Client: Which surface does this antibody Fv cover on its target, a DUF3219 domain-containing protein from Marinococcus?

Target: MIYIDSRAFQEETLRRYDRTEEGKQLVEFTFLVTHEEYHDVTVLLYENDFNVQVGESEPFQAEILQYSTDTVNLYEPGSRSRYTLALIEKLTEEPQLFG

Starting Fv: VH: QVQLQESGPGLVKPSETLSLTCTVSGGSLDGPLTLQGWIRQPPGKGLEWIGSILNSEHPHYNPSLKSRVTISVDTSKNQFSLKMNSMTAADTAVYYCARDAQSSDGDGRYTVKQYFGYWGQGTLVTVSS VL: QSALTQPPSVSGAPGQRVAISCTGSSANIGRRKKVHWYQQLPRTAPKLLIYGNSNRPSGVPDRFSGSQSGTSASLVITGLQPEDEADYFCQSRENSPLIEVFGTGTKVTVL

This is the structural model for those sequences.
């Protein structure tokens, strides 16, 4: 389970979870987005400033490094699209002490 | 190459509604995290954001203008539009359409840009009796 | 605050350095929102100059540089050229609701 702010995402595949050469946390995972979720997921992702938690590990502040979607049209009921999302840590001077 | 072109009336009477259209060429309005927006500039003054629309579906408006602004999209014509009600002399300005750009140019991987990378040339709208 | 604060004008002779401040708040720049800069030549549309605090798009000379610290950002022009005479605007963002915030603008005059 990967949390972006308060929203839980069930990863289909966790492709990467490690640190870059610069020491920044990086997570890349796939997940499915339904027609019903499309609006809320779009608005969330465009914030592009997230508290991210992978399972029970320490949360970190992140932005989108890259993303892709398959070509499924989500405007039709019952449709689902696969998102691939890579999130990279935004360095800050303050500790990440969110509850 | 993506180009934006504003069209609409150059003169509007007080209390009437402004309608402007931005036509996009050389690129699609569609995209997973693509923002199209309207910005205005009164003569000799700075830039004021009017509003934007995310994914052709989710409008966001300047709180000071929100009650009289509507932004909409016609994807079949590759156009997005501004409608502003109850125009006054204070609304005299150059009106720009603009968009943030997808960065990956069709290779299927995108970055989130969140800046206005493409601007129209602007159209002067004068509000006068 | 509905705008980012910039000095109204700065000036310099050709070859000199000028700096333009952009002061925001904890709702935008101070919340790690990126700062972008636009150059507006007389009677033209704004053009992207710097994005993501410090990145130059292709075609922008390296004499233009940007930085961010705390609630403020800065655009620096070194080796000032006559063609740099323009208006310069910073821009940032607020979340929830999504609000684009432009700076008040700075006229650069080349003496």
């Amino acid at each position: 389970m990967i949390y972006i702010d308060s929203r839980a995402f069930q990863e289909e595949t966790l492709r990467r979870y490690d640190r870059t050469e610069e020491g920044k946390q990086l997570v890349e995972f796939t997940f499915l987005v339904t027609h019903e979720e499309y609006h809320d997921v779009t608005v969330l992702l465009y914030e592009n400033d997230f508290n991210v938690q992978v399972g029970e590990s320490e949360p970190f502040q992140a932005e989108i490094l890259q993303y892709s979607t398959d070509t499924v049209n989500l405007y039709e009921p019952g449709s689902r699209s696969r998102y691939t999302l890579a999130l990279i840590e935004k360095l800050t001077e303050e500790p990440q002490l969110f509850g | 190459q993506v180009q934006l072109q504003e069209s609409g009336p150059g003169l509007v009477k007080p209390s009437e509604t402004l309608s402007l259209t931005c036509t996009v060429s050389g690129g699609s309005l569609d995209g997973p995290l693509t923002l199209q927006g309207w910005i205005r500039q009164p003569p000799g003054k700075g830039l004021e954001w009017i509003g934007s629309i995310l994914n052709s579906e989710h409008p966001h408006y300047n709180p000071s203008l929100k009650s009289r602004v509507t932004i909409s999209v016609d994807t079949s014509k590759n156009q997005f539009s501004l409608k502003m009600n109850s125009m006054t002399a204070a609304d005299t300005a150059v009106y720009y359409c603009a968009r943030d750009a997808q960065s990956s140019d069709g290779d299927g991987r995108y970055t989130v840009k969140q800046y206005f990378g493409y601007w129209g040339q602007g159209t002067l709208v004068t509000v006068s009796s | 605050q509905s705008a980012l604060t910039q000095p109204p004008s700065v000036s310099g002779a050709p070859g000199q350095r000028v700096a333009i401040s952009c002061t925001g708040s904890s709702a935008n720049i101070g919340r790690r929102k990126k700062v972008h800069w636009y150059q507006q030549l007389p009677r033209t549309a704004p053009k992207l100059l710097i994005y993501g605090n410090s990145n130059r798009p292709s075609g922008v000379p390296d004499r233009f540089s940007g930085s961010q610290s705390g609630t403020s950002a800065s655009l620096v022009i070194t080796g000032l050229q006559p063609e740099d005479e323009a208006d310069y605007f910073c821009q940032s963002r607020e979340n929830s609701p999504l609000i684009e915030v432009f700076g008040t603008g700075t006229k650069v005059t080349v003496l």

Consultant: It covers a helical stretch from Y38 to E47, the loop at N48 and D49, and a strand carrying E63 to Y67. Numbering is sequential along each chain, and residues without VH or VL are the target's. All structures and binding effects here are computed predictions, not laboratory measurements. Each variant is compared with the best design so far, the reference, which changes only when I say so.

Client: VH L33 in CDR-H1 rests against T42, L45 and Y67, while VH R109 in CDR-H3 skims Q66 to S68. With VH L33V and VH R109Q, does the Fv hold on as well as before?

Consultant: No, it is predicted to hold less well. The pose shifts, and valine meets T42 and Y46 but loses L45 and Y67, perhaps for lack of reach. The glutamine hydrogen-bonds to Q66, but VH P32 leaves Y67 and VL R32 loses its salt bridge to D49.

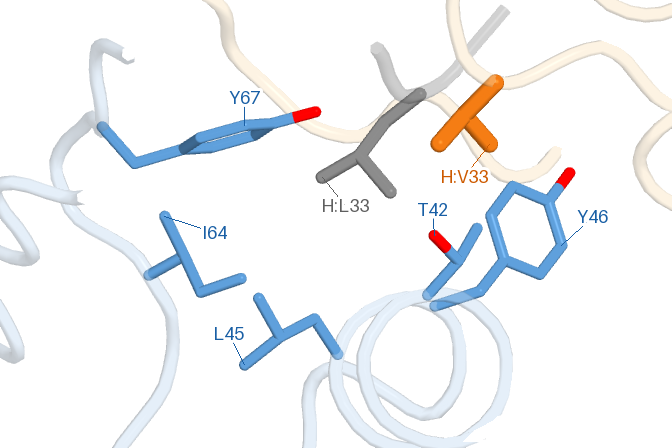
VH L33V beside T42, L45, Y46 and Y67, with the old side chain gray, the new one orange and target residues blue, as in every close-up. Dashes in these pictures mark polar contacts in a single prediction; some don't hold up in repeat predictions, and the text doesn't count them.

Client: VH V112 in CDR-H3 sits against Y46, N48, I64 and Y67. How does VH V112P with VH L33V affect the bound state?

Consultant: The model destabilises it. Proline keeps only I64 and Y67, and valine gives up T42 and L45. Reduced nonpolar contact is a plausible cause, though neither swap is isolated.

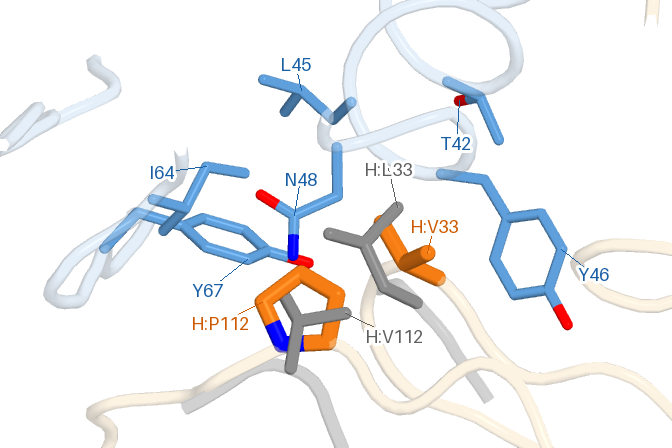
VH V112P and VH L33V near T42, L45, Y46, I64 and Y67.

Client: VH L54 in CDR-H2 touches T42 and Y46, VL R32 in CDR-L1 pairs with D49, and VL N95 in CDR-L3 hydrogen-bonds to E47. What's the verdict on VH L54G, VH V112E, VL R32T and VL N95E?

Consultant: Very unfavourable, with far weaker predicted binding and no reliable pose to inspect. Stripping nonpolar side chains and adding acids near E47 and D49 could both contribute.

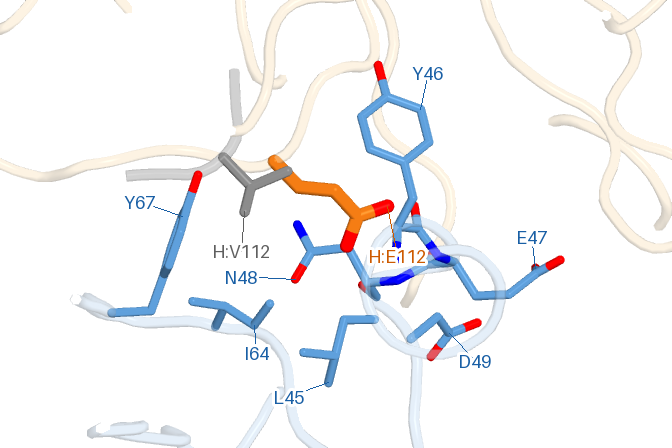
VH V112E laid onto the earlier pose, near Y46, E47, D49, I64 and Y67.

Client: Beside VL R32, VL R31 only grazes D49. Does the grip survive VL R31A with VL R32K?

Consultant: Yes, it is predicted to hold about as well. Alanine still grazes D49, while lysine drops the salt bridge and brushes K90 to E93. That bridge seems dispensable here, perhaps offset by a new hydrogen bond from VL N95 to the E47 backbone.

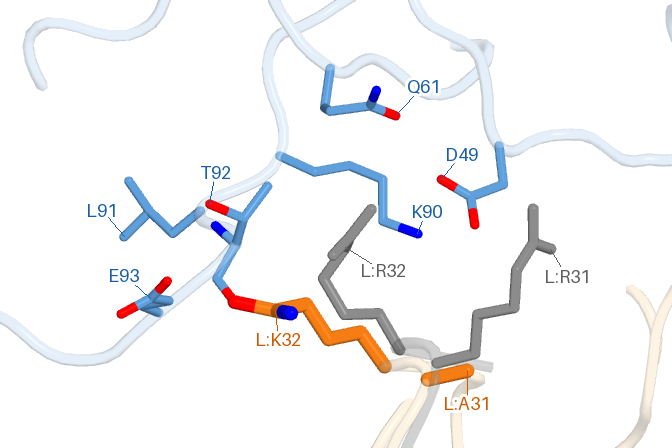
VL R31A and VL R32K near D49 and K90 to E93.

Client: VL K34 in CDR-L1 forms a salt bridge with E63. What do VL K34Y and VH R109F, replacing that skimming arginine, do to the bound state?

Consultant: They stabilise it in the prediction, and this becomes the reference. Phenylalanine lies against Q66, Y67, S68 and T84, while tyrosine hydrogen-bonds to E63 and touches K90. The rings probably bury more surface than the flexible charged chains.

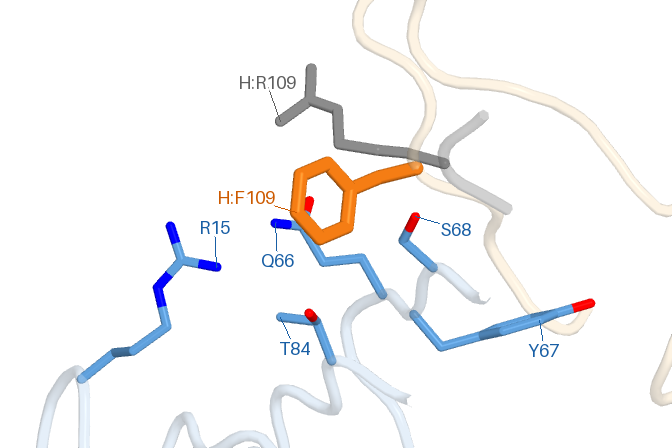
VH R109F beside Q66, Y67, S68 and T84.

Client: VH P32 in CDR-H1 touches Y67 and T69, VH H58 in CDR-H2 hydrogen-bonds to H39 and touches V43, and VL R32 holds D49 and K90. Your verdict on VH P32F, VH H58D, VH F109L and VL R32F?

Consultant: Unfavourable: predicted binding is much weaker. VH F32 gains Y38, T42, L45 and Y83, but VH D58 loses the hydrogen bond, VH L109 keeps only Q66, and VL F32 cannot pair with D49. The losses may outweigh the gains.

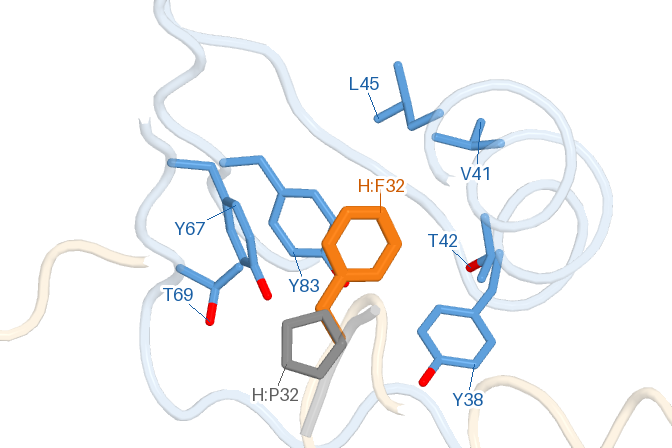
VH P32F among Y38, T42, L45, Y67 and Y83.

Client: VH N55 in CDR-H2 hydrogen-bonds to Y38 and touches T42. Does the Fv hold as well with VH N55D and VL R32G, removing the arginine at D49?

Consultant: No, the predicted hold is weaker. Aspartate adds hydrogen bonds to T42 and Y75, but glycine scarcely reaches K90, and VH P32 loses its packing against Y67. Those losses, or the cost of burying a charge, may be responsible.

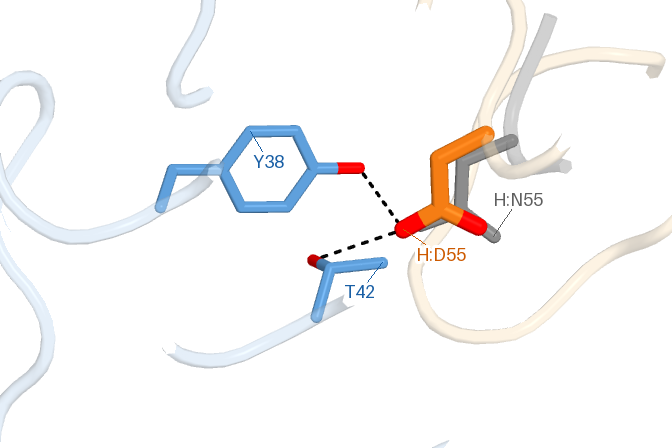
VH N55D beside Y38 and T42.

Client: VH E57 touches Y75, VH Y110 in CDR-H3 lies against Y67 and pairs with its backbone, VH T111 grazes L65 and Y67, and VL S54 has no steady contact. How do VH E57D, VH Y110F, VH T111R and VL S54Y affect the bound state?

Consultant: It is essentially unaltered in the model. Phenylalanine preserves the Y67 contacts, suggesting the hydroxyl adds little. Arginine hydrogen-bonds to Q66 and the new tyrosine reaches E94, but aspartate draws back from Y75 and VH V112 loses N48.

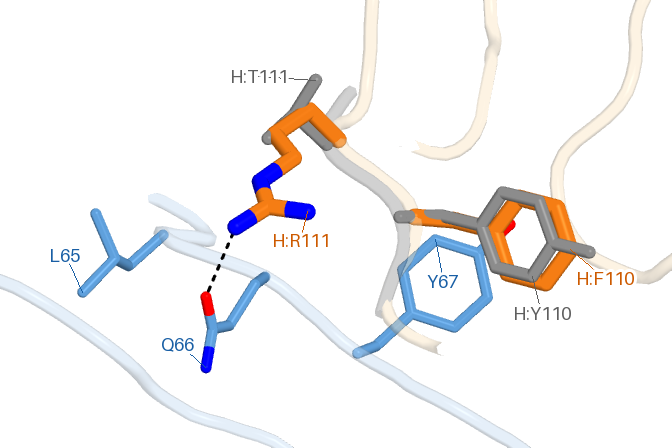
VH Y110F and VH T111R beside L65, Q66 and Y67.

Client: VH L35 touches Y46, VH D100 in CDR-H3 hydrogen-bonds to it, and VH S56 and VH H60 in CDR-H2 have no steady contact. The verdict on VH L35A, VH S56V, VH H60Y and VH D100E?

Consultant: Favourable: predicted binding improves, making this the reference. VH Y60 and VH E100 both hydrogen-bond to Y46 and nestle against it. Alanine recedes, possibly making room for them, while valine stays clear of the target.

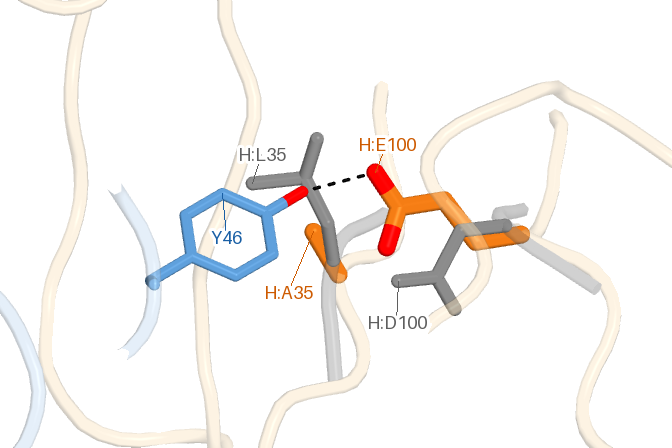
VH D100E and VH L35A around Y46.

Client: VL L98 in CDR-L3 also rests against Y46, as does VH L54. Does the hold last with VH L54F and VL L98E?

Consultant: No, it is predicted to be far weaker, with a shifted pose. Phenylalanine adds V43, and glutamate still touches Y46 but sits near the negative E47. Repulsion is a likely cause, and the larger ring may crowd the helix.

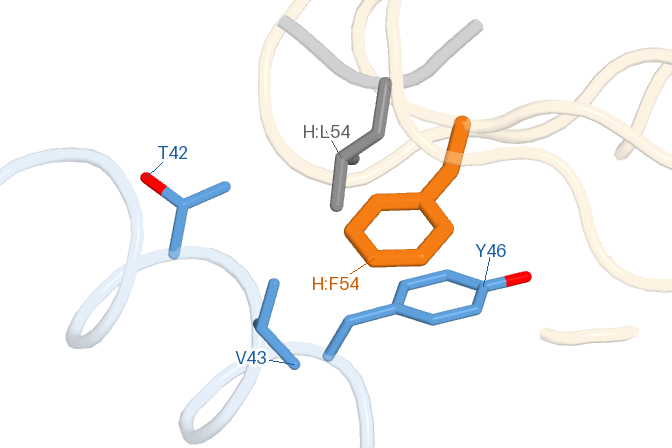
VH L54F beside T42, V43 and Y46.

Client: VH L29 has no steady contact, and VH Y110 still pairs with Y67. What happens to the bound state with VH L29I and VH Y110G?

Consultant: It is predicted to be destabilised. Isoleucine stays out of contact, and glycine loses Y67, merely brushing L65. VH F109 also leaves Q66 and S68. New hydrogen bonds from VH D30 to Y75 and VH Q102 to Y67 apparently don't compensate.

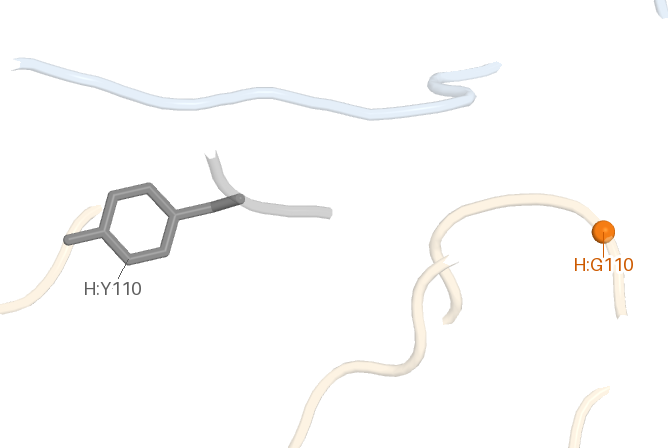
VH Y110G with the old binder laid onto the new pose, and no target residue close enough to draw.

Client: VH G108 hydrogen-bonds to S68 through its backbone, while VH Y60, VH Y110 and VL R32 still engage Y46, Y67 and D49, respectively. What's the verdict on VH Y60N, VH G108R, VH Y110L and VL R32D?

Consultant: Strongly unfavourable for predicted binding. Leucine preserves the Y67 contacts, but asparagine loses Y46 and arginine loses the S68 bond. Aspartate faces D49, probably turning attraction into repulsion.

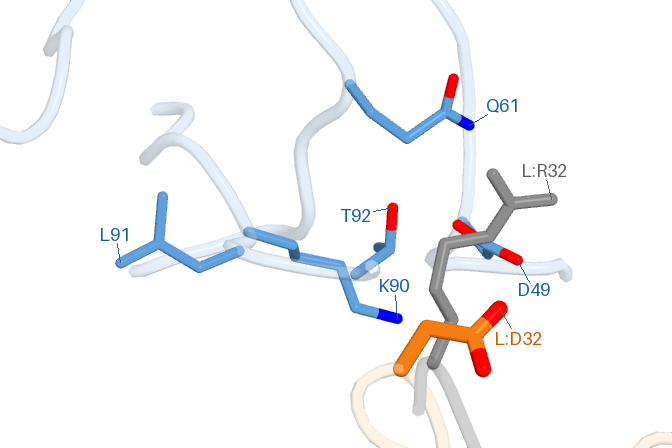
VL R32D near D49, Q61 and K90.

Client: VH P32 touches Y67, and VH L33 now spans T42, L45, Y46 and Y67. Does the Fv hold as well with VH P32I and VH L33D?

Consultant: No, the predicted hold is far poorer, and no dependable pose emerges. I suspect the cost of putting a charge into that largely nonpolar patch.

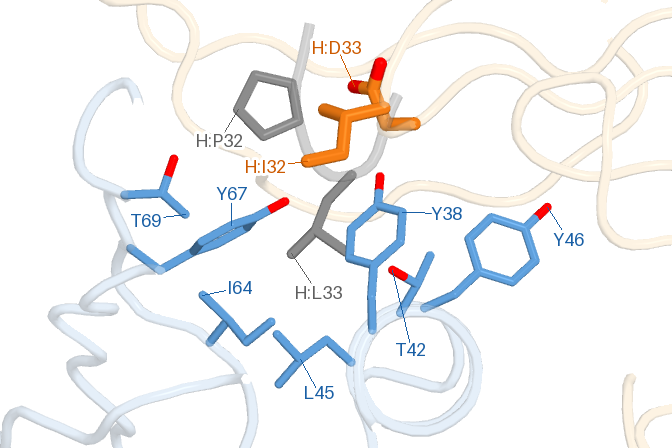
VH L33D and VH P32I near T42, L45, Y46 and Y67.

Client: VH Q114 in CDR-H3 touches Y46 and hydrogen-bonds to its backbone. How does VH Q114Y with VH Y110S, replacing the ring against Y67, affect the bound state?

Consultant: The prediction is a less stable complex, in a shifted pose. Tyrosine touches Y46 and N48 without the hydrogen bond, serine loses Y67, and VH F109 slips off Q66 and S68. Losing Y67 contact with little to replace it may explain this.

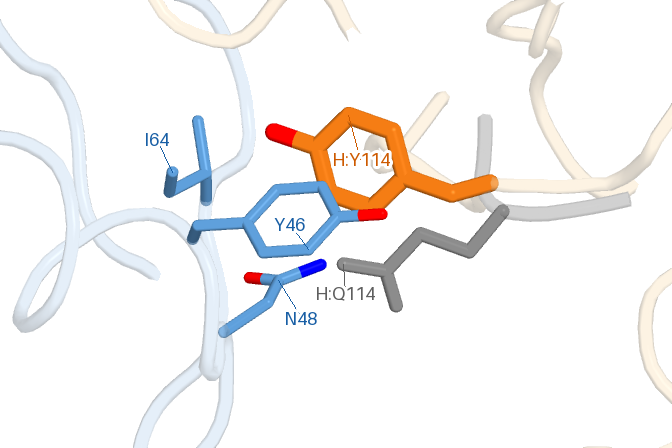
VH Q114Y beside Y46, N48 and I64.

Client: VH P32 and VH Y110 both touch Y67 and hydrogen-bond to it through their backbones. Your verdict on VH P32F with VH Y110G?

Consultant: Favourable: predicted binding improves, and this becomes the reference. Glycine again gives up Y67, but phenylalanine keeps its backbone bond and covers Y67, T69 and Y83. The pose shifts, bringing VH E57 to Y38 and VH T111 to E63. Each swap also appears in a poorer variant, so context seems to matter: the new ring may take over from the lost one.

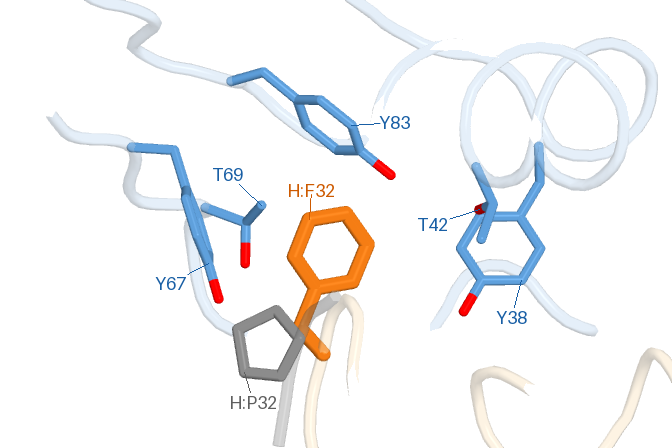
VH P32F beside Y67, T69 and Y83.

Client: Which design is best overall?

Consultant: That one, predicted to bind far better than the start, with a confidently modelled interface. It carries VH P32F, L35A, S56V, H60Y, D100E, R109F and Y110G, plus VL K34Y.

Final Fv: VH: QVQLQESGPGLVKPSETLSLTCTVSGGSLDGFLTAQGWIRQPPGKGLEWIGSILNVEHPYYNPSLKSRVTISVDTSKNQFSLKMNSMTAADTAVYYCAREAQSSDGDGFGTVKQYFGYWGQGTLVTVSS VL: QSALTQPPSVSGAPGQRVAISCTGSSANIGRRKYVHWYQQLPRTAPKLLIYGNSNRPSGVPDRFSGSQSGTSASLVITGLQPEDEADYFCQSRENSPLIEVFGTGTKVTVL

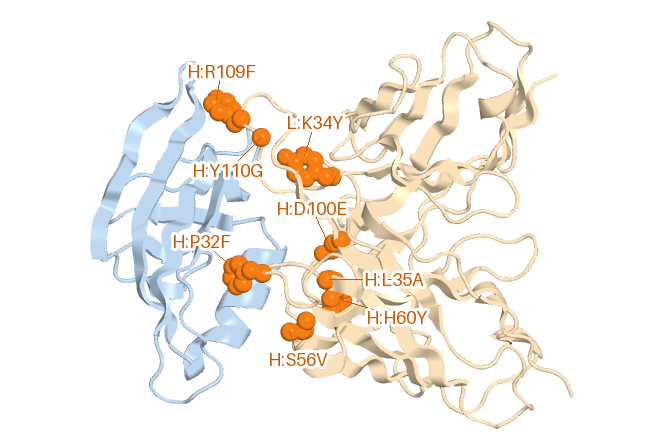
The whole final complex, with the target pale blue, the binder pale orange and changed side chains as orange spheres.

Client: So what does this target want?

Consultant: The predictions favour enclosing Y46 and Y67. Around Y46, they favour nonpolar VH L54 and VL L98, with hydrogen bonds from VH Y60, VH E100 and VL R93. Around Y67, they favour VH L33, VH V112 and a ring at VH 32 or VH 110. At the rim, polar VH N55, VH H58, VL Y34 and VL N95 suit Y38, H39, E63 and E47, while VL 32 tolerates arginine or lysine.

They argue against acids facing E47 or D49, shrinking or charging VH 33 and VH 112, and uncovering Y67 without a replacement. Since every variant combines swaps, these preferences remain inferences.